A binder at this site on the C-terminal knotted domain of Cenarchaeum symbiosum ketol-acid reductoisomerase (KARI) faced a mixed surface. Methionines and aromatic rings offered nonpolar area to bury, but they lay among glutamates, lysines and an arginine, whose charges are costly to remove from water without a partner.

Target sequence: TFKEEVETDWFGEQADLCGGSATMVVSAFETLVEAGYQPEIAYFEVLHELKLIVDMIQKYGINGMWRRVSETARYGGLTRGPMVMDSHTKERMGKVLKEIQDGTFNEEWVSSYRKDGRDAFDKYMKELDSHQIEQVGRKMRKMMWPD

Starting minibinder, 94 residues: SKPEATQADLEEVLRLYAQMYNGADKNEIVRQLRAINERFDDSAAVQELADEASDPDVDDDVQSLLIAKIVKLLMRRMLGGASDEDDELYLRLR

Here is the predicted structure of the unmutated complex.
Amino acid sequence: TFKEEVETDWFGEQADLCGGSATMVVSAFETLVEAGYQPEIAYFEVLHELKLIVDMIQKYGINGMWRRVSETARYGGLTRGPMVMDSHTKERMGKVLKEIQDGTFNEEWVSSYRKDGRDAFDKYMKELDSHQIEQVGRKMRKMMWPD
Amino acid sequence: SKPEATQADLEEVLRLYAQMYNGADKNEIVRQLRAINERFDDSAAVQELADEASDPDVDDDVQSLLIAKIVKLLMRRMLGGASDEDDELYLRLR
Repeated sequence: TFKEEVETDWFGEQADLCGGSATMVVSAFETLVEAGYQPEIAYFEVLHELKLIVDMIQKYGINGMWRRVSETARYGGLTRGPMVMDSHTKERMGKVLKEIQDGTFNEEWVSSYRKDGRDAFDKYMKELDSHQIEQVGRKMRKMMWPD
Repeated sequence: SKPEATQADLEEVLRLYAQMYNGADKNEIVRQLRAINERFDDSAAVQELADEASDPDVDDDVQSLLIAKIVKLLMRRMLGGASDEDDELYLRLR
């Protein structure tokens, strides 16, 4: 139904495609840089190499990707992936979906827009623009595509 | 002795990687990355990855991963964060 299309679209973009993906990338970048690794290497690892992995999952499925990566990556990913994204991850995704289904998110969004308009976005996006990951990203993109 | 990397060296490596998004010949990308390695510090680790990436039977998507690893190793060495010993260990454990 139309309702089901909206609900699945909102869920996907909040938990996985946009919100989840961006937050995961930022968190992984922060972890590496805080541990002392070079920001450029951290950025390349957590974002550019991720694209290659997602392309493989799309082409070959999840096990197809596992069969193609190195054995160290396979073992580490299979054992540490569920430690990072544990049972609470699915529980939180369930809450996100429930708030979409019962109208809680829509009421919050409408209320926020009536109060602040687009200014609510500006706070988050200004902070992200100044984040080291975006500073490194701009530098890296200029080096990769100088025009 | 190892030469000192310049900003232009780093840009050349990253520009080659970006060419994969435009459908460039990955065998040519590997060849050029190998030449950069030879000109810079001739890392044995980069040579070994380049040899793997040049295998005529290599899976196309595995070749892309190997190119990414070559780029990452060159960047680490150019930015001054890697030694020959660290790279050798990486190859042994992967």

All structures and effects on binding here were a prediction model's presumably sensible guesses, and none was measured. Each candidate was compared with the parent sequence, the best design up to that point.

## Candidate 1: A18G + D59E

A18G + D59E was expected to enhance affinity slightly and became the parent sequence. In binder helix 1, glycine traded alanine's packing against target M144 and W145 for a backbone hydrogen bond to W145. At loop position 59, the longer glutamate kept the salt bridge to target R68 and also lay against that residue. Either substitution could have supplied the gain.

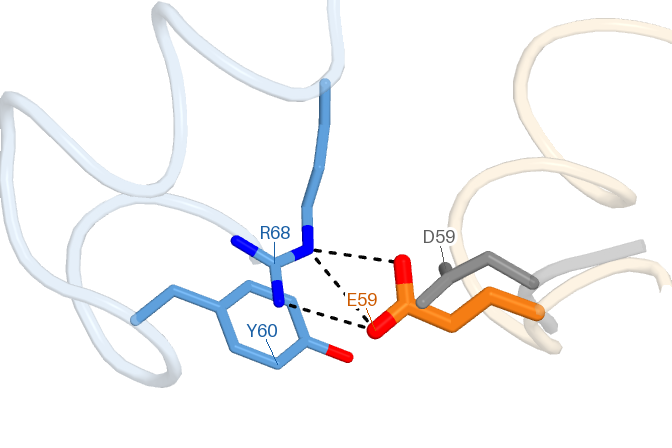
D59E beside target Y60 and R68, with the old side chain gray, the new one orange and target residues blue. In every panel, a dashed line is a polar contact in that particular model; a bond that most other predictions lack is treated as absent in the text.

## Candidate 2: L14A + N22D

The pair L14A + N22D was expected to reduce affinity and was dropped. In helix 1, alanine still reached target M143 and M144 but no longer M140, while aspartate turned a marginal contact with target W145 into a hydrogen bond. Binder M75 and L79 lost touch with target E40 and I41, respectively. The cost could not be assigned to either substitution.

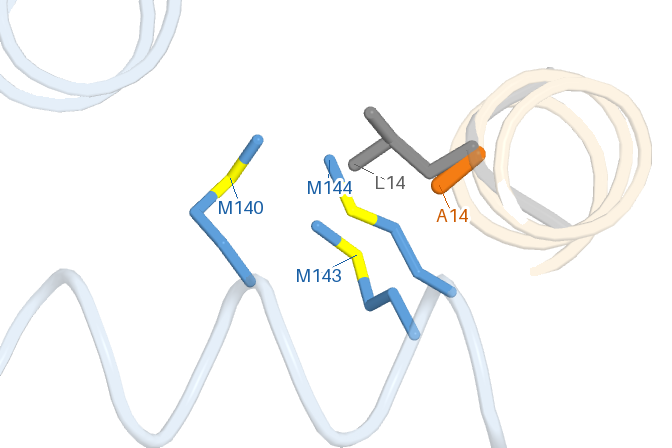
L14A with target M140, M143 and M144.

## Candidate 3: L14A

On its own, L14A was expected to leave affinity about unchanged, so the parent sequence stood. Alanine retained target M143 and gave up M140 and M144, while binder K69 gained contact with target E49, and binder R94 with target S70 and T72. Leucine's wider reach across the methionines appeared dispensable.

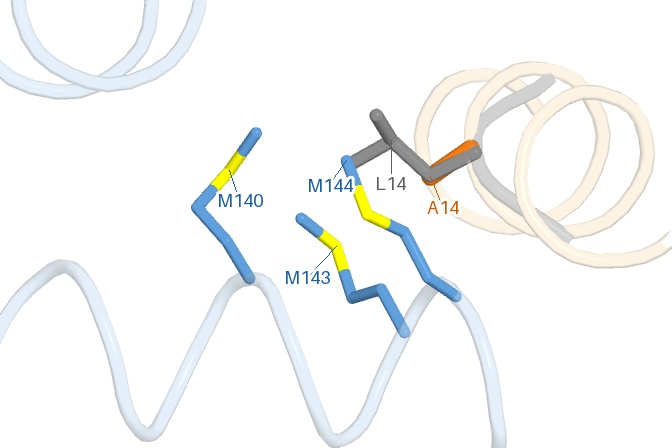
L14A facing target M140, M143 and M144.

## Candidate 4: L14A + S64K

Little change in affinity was expected from L14A + S64K, which was not kept. Alanine again fell short of target M140, and the lysine in helix 4 only grazed target L52, as serine had. Binder L10, M75 and L79 shed some packing without evident cost.

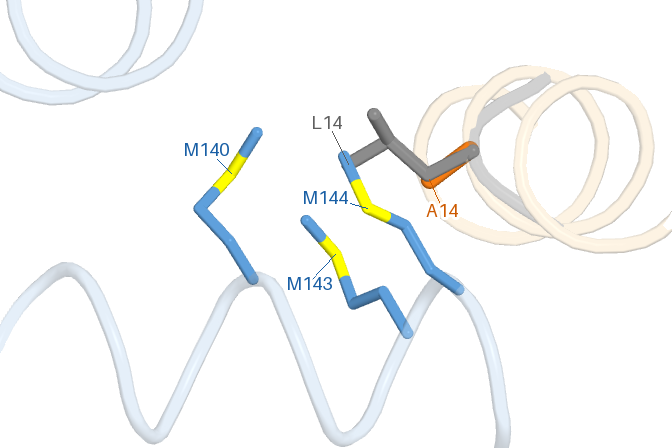
L14A near the target methionines M140, M143 and M144.

## Candidate 5: D41F + E59D + M75L

Together, D41F + E59D + M75L were expected to reduce affinity and were set aside. In helix 4, methionine had spanned target E40, I41, F44 and M140, whereas the branched leucine met only I41. Aspartate kept the salt bridge to target R68 without the accompanying packing. Either loss was a plausible cause. Position 41, in helix 2, had no lasting target contact in either form.

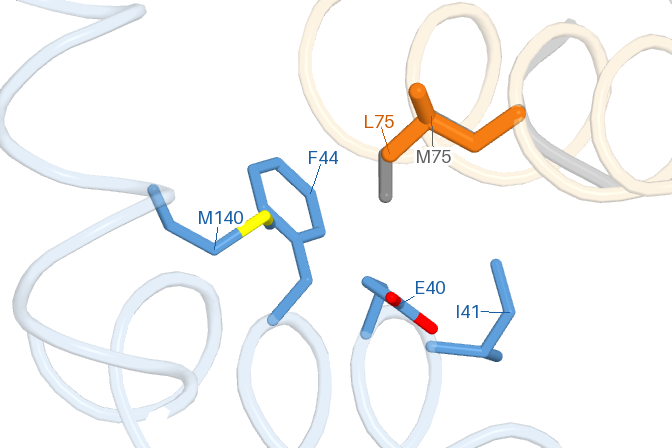
M75L with target E40, I41, F44 and M140.

## Candidate 6: L14A + Y21E + R76A

L14A + Y21E + R76A was expected to enhance affinity, and all three substitutions entered the parent sequence. In helix 1, glutamate gave up tyrosine's hydrogen bond to the backbone of target H48, stayed against target K51 and W145, and added a salt bridge to K51. Alanine at 76, in helix 4, touched target I41 as arginine had, and alanine at 14 kept only target M143. Since L14A alone had been neutral, the new charge pair or the removal of arginine seemed the likelier source.

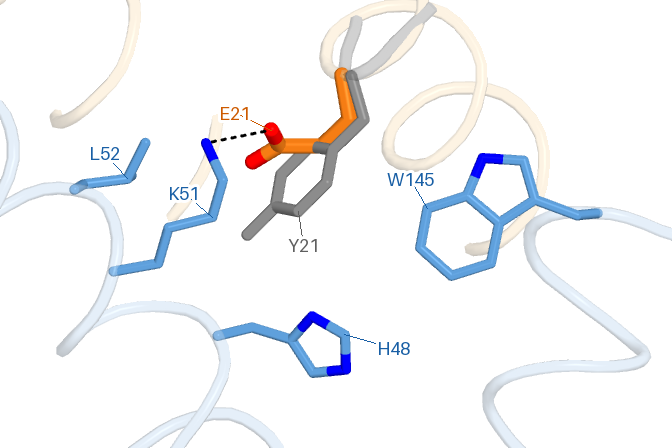
Y21E among target H48, K51, L52 and W145.

## Candidate 7: N22D

With N22D, affinity was expected to stay about level, and the parent sequence was retained. Aspartate again formed a hydrogen bond to target W145, which asparagine had only brushed. That bond may merely have repaid the cost of taking a carboxylate out of water.

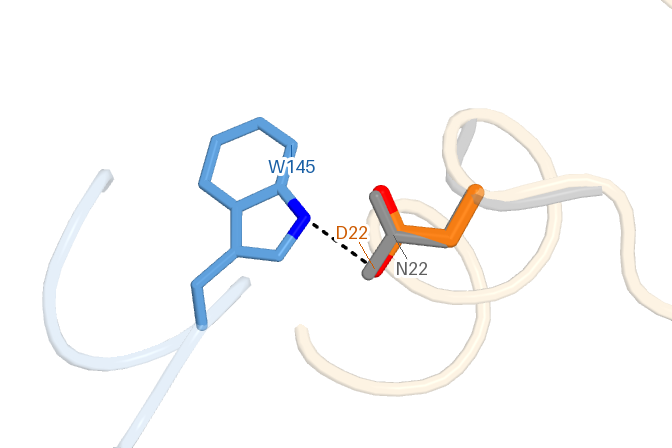
N22D next to target W145.

## Candidate 8: D61W + V71W + R94Q

The combination D61W + V71W + R94Q was expected to reduce affinity and was discarded. In helix 4, tryptophan at 61 lay against target D55, K59 and Y60 but forfeited aspartate's salt bridge to K59 and hydrogen bond to Y60. Tryptophan at 71 reached beyond target F44 to M140 and M144, and terminal position 94 stayed peripheral. Binder L10, Y17 and E21 each lost packing, so added bulk may have unsettled helix 1, compounding the polar losses.

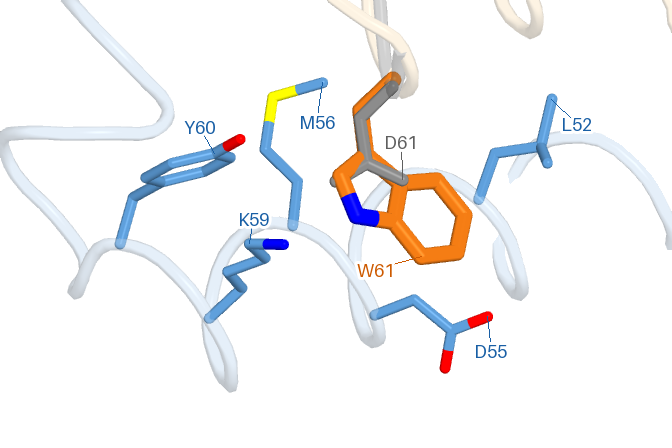
D61W with target L52, D55, M56, K59 and Y60.

## Candidate 9: P56D

P56D was expected to enhance affinity slightly and was carried forward. Neither residue at this binder loop position made a persistent contact with the target, so the contacts did not explain the gain. Altered loop flexibility or charge was a possibility.

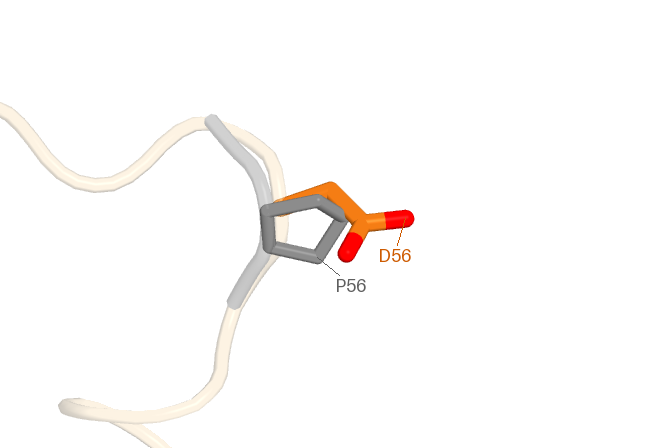
P56D, with no target residue near enough to be drawn.

## Candidate 10: R15Y + L65I + L93H

No appreciable shift in affinity was expected for R15Y + L65I + L93H, and it was not adopted. Position 15 in helix 1 still rested on target P146, and position 65 in helix 4 on target L52 and M56. In helix 5, position 93 kept its hydrogen bond to target T72 through the backbone, which presumably made the side chain less important.

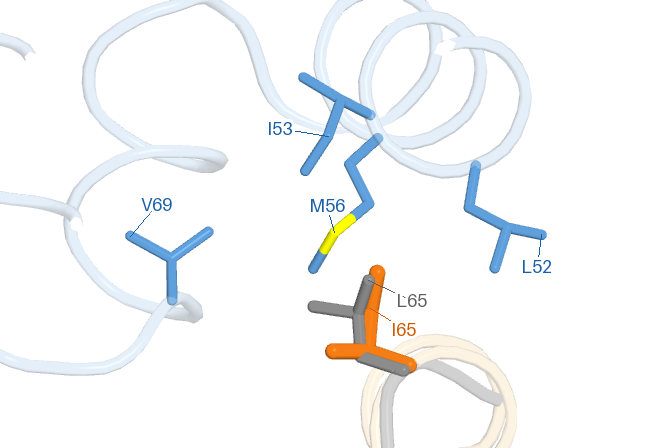
L65I among target L52, I53, M56 and V69.

## Candidate 11: Y17F + N22W

Y17F + N22W, both in helix 1, was expected to reduce affinity and was not kept. Phenylalanine preserved tyrosine's contacts with target F44, H48 and M144 and added L52, while tryptophan settled against target W145. Elsewhere, binder L65 and K69 gained contacts, though binder E59 lost a hydrogen bond to target Y60. These mostly richer contacts gave no clear reason for the decline.

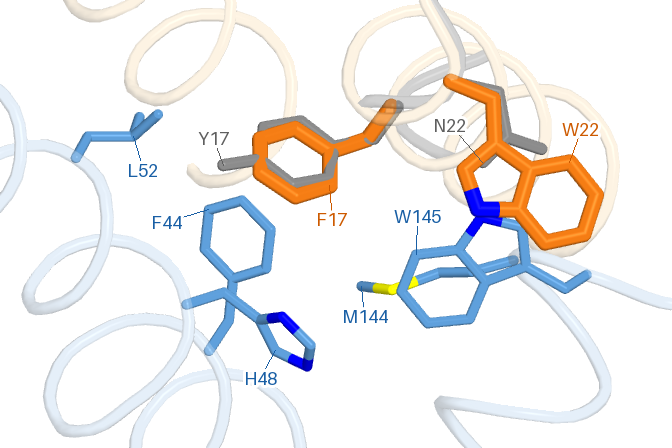
Y17F + N22W with target F44, H48, L52, M144 and W145.

## Candidate 12: D41F + S64K

A slight enhancement of affinity was expected from D41F + S64K, which became the parent sequence. Lysine now packed against target L52, probably through its long hydrocarbon stem, where serine had hardly reached. Binder position 41 remained without a stable target partner. Neither substitution was tried alone, and S64K had brought no gain alongside L14A, so the credit stayed uncertain.

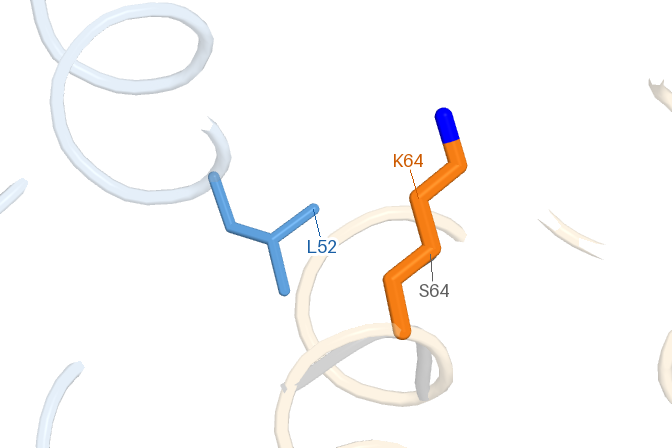
S64K beside target L52.

## Candidate 13: L10F + E59D

L10F + E59D was expected to reduce affinity, leaving the parent sequence in place. In helix 1, phenylalanine kept target M143 and added E40, but binder M75 came away from target I41 and F44, and binder A76 from target I41. Aspartate preserved the polar bonds to target Y60 and R68 while again losing the packing on R68. Crowding by the ring or the shorter acid could have been responsible.

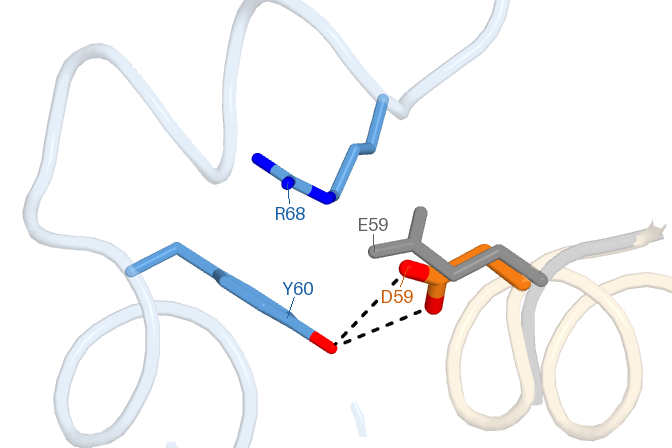
E59D with target Y60 and R68.

## Candidate 14: Q7L + K72W

Q7L + K72W was expected to reduce affinity sharply and was rejected. In helix 4, tryptophan kept lysine's packing against target I41 and F44 but lost the salt bridges to target E45 and E49. In helix 1, position 7 lost a faint contact with target M143, and binder L10, Y17 and E21 also lost packing. A large, rigid ring beside the target's glutamates may have disturbed how the binder sat.

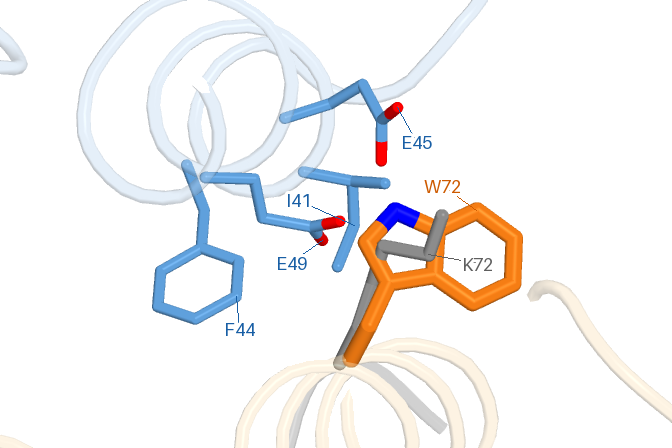
K72W facing target I41, F44, E45 and E49.

## Candidate 15: K72V + A76Q

Affinity was expected to hold roughly steady with K72V + A76Q, which was not carried forward. Valine touched target F44 and E45 without lysine's salt bridges, glutamine kept position 76 on target I41, and binder R94 gained a backbone hydrogen bond with target T72. Lost salt bridges alone therefore seemed unlikely to explain candidate 14. Tryptophan's bulk fitted better, although the accompanying substitutions differed.

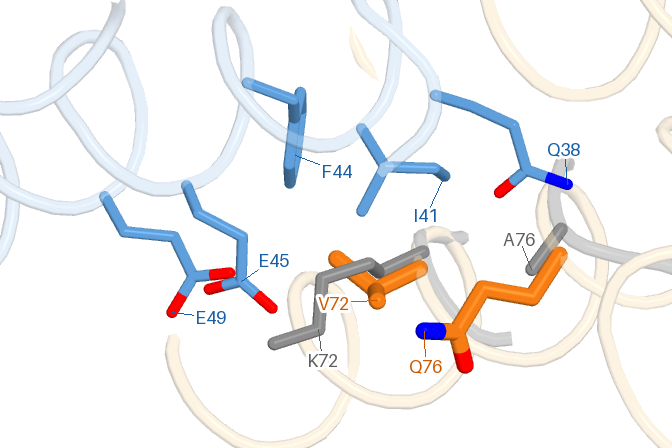
K72V + A76Q with target Q38, I41, F44, E45 and E49.

## Candidate 16: A14V + Y17N

Reduced affinity was expected for A14V + Y17N, and the pair was dropped. Valine regained target M140 and M144. Asparagine stayed on target F44 and H48 and hydrogen-bonded to H48, but no longer reached M144. Since position 14 had accepted both leucine and alanine, removing tyrosine seemed the likelier cause, though binder L10, E21 and K64 also lost contacts.

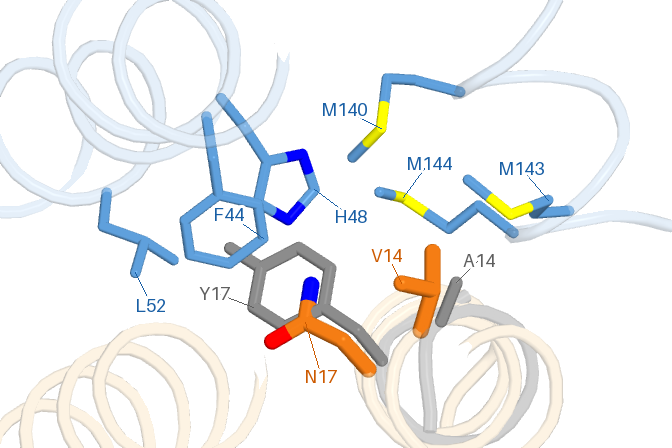
A14V + Y17N among target F44, H48, L52, M140, M143 and M144.

## Candidate 17: G80S + L93S

G80S + L93S was expected to make little difference to affinity and was not retained. Serine at loop position 80 formed a hydrogen bond to target Q38 while binder L79 lost its own, apparently an even exchange. Serine at 93 kept the backbone bond to target T72 and also nestled against it.

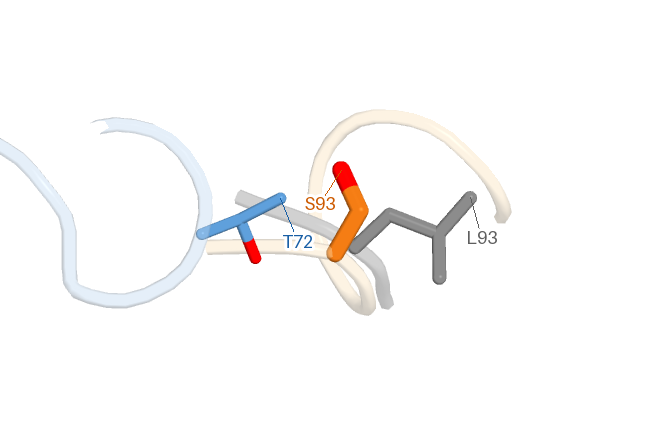
L93S next to target T72.

## Candidate 18: A14L + A68S

For A14L + A68S, expected affinity was about the same, and the parent sequence stood. Leucine recovered target M140 and M144. In helix 4, serine kept alanine's place against target F44 and E49 and added a hydrogen bond to E49. Packing lost by binder Y17, E21 and L65 may have offset these gains.

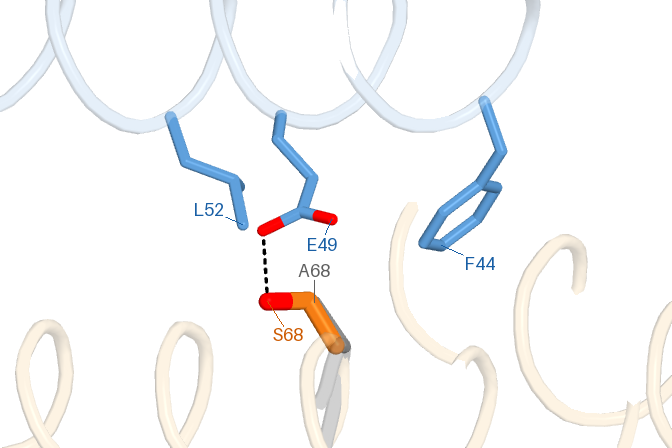
A68S with target F44, E49 and L52.

## What the predictions favored

The best design overall was candidate 12, carrying L14A + A18G + Y21E + D41F + P56D + D59E + S64K + R76A. Together these were expected to enhance affinity greatly over the start, and the interface was predicted with confidence.

Final sequence: SKPEATQADLEEVARLYGQMENGADKNEIVRQLRAINERFFDSAAVQELADEASDDDVEDDVQKLLIAKIVKLLMARMLGGASDEDDELYLRLR

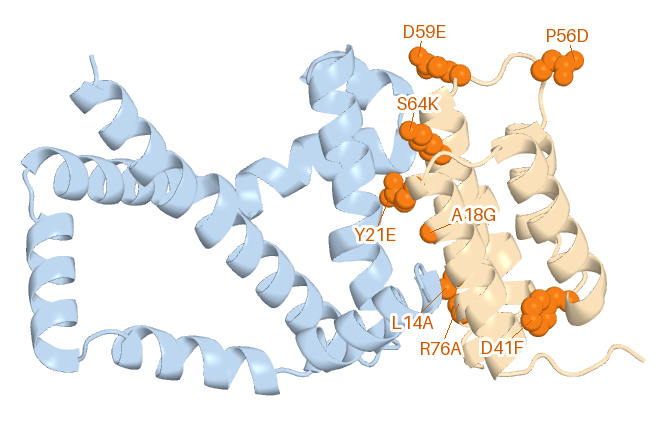
The whole final complex, with the target pale blue, the binder pale orange and side chains that differ from the start as orange spheres.

The predictions favored a nonpolar center built from binder helices 1 and 4. It placed tyrosine at 17 against target F44, H48 and M144, a flexible methionine at 75 across target I41, F44 and M140, and leucine or isoleucine at 65 on target L52 and M56. Compact residues at 68 and 71 covered target F44, alanine sufficed at 14 and 76, and glycine at 18 offered its backbone to target W145.

Around that center, the favored designs set acids against the target's bases: binder E21 with target K51, binder D61 with target K59, and binder E59 with target R68. Glutamate at 59 outranked aspartate in every comparison, although, like most of these preferences, it was never tested in isolation.

The predictions argued against tryptophan at 72 and, more tentatively, against large rings at 10, 22, 61 or 71 and against replacing binder Y17 or M75. Extra hydrogen bonds from positions 22, 68 and 80 brought no expected gain in affinity.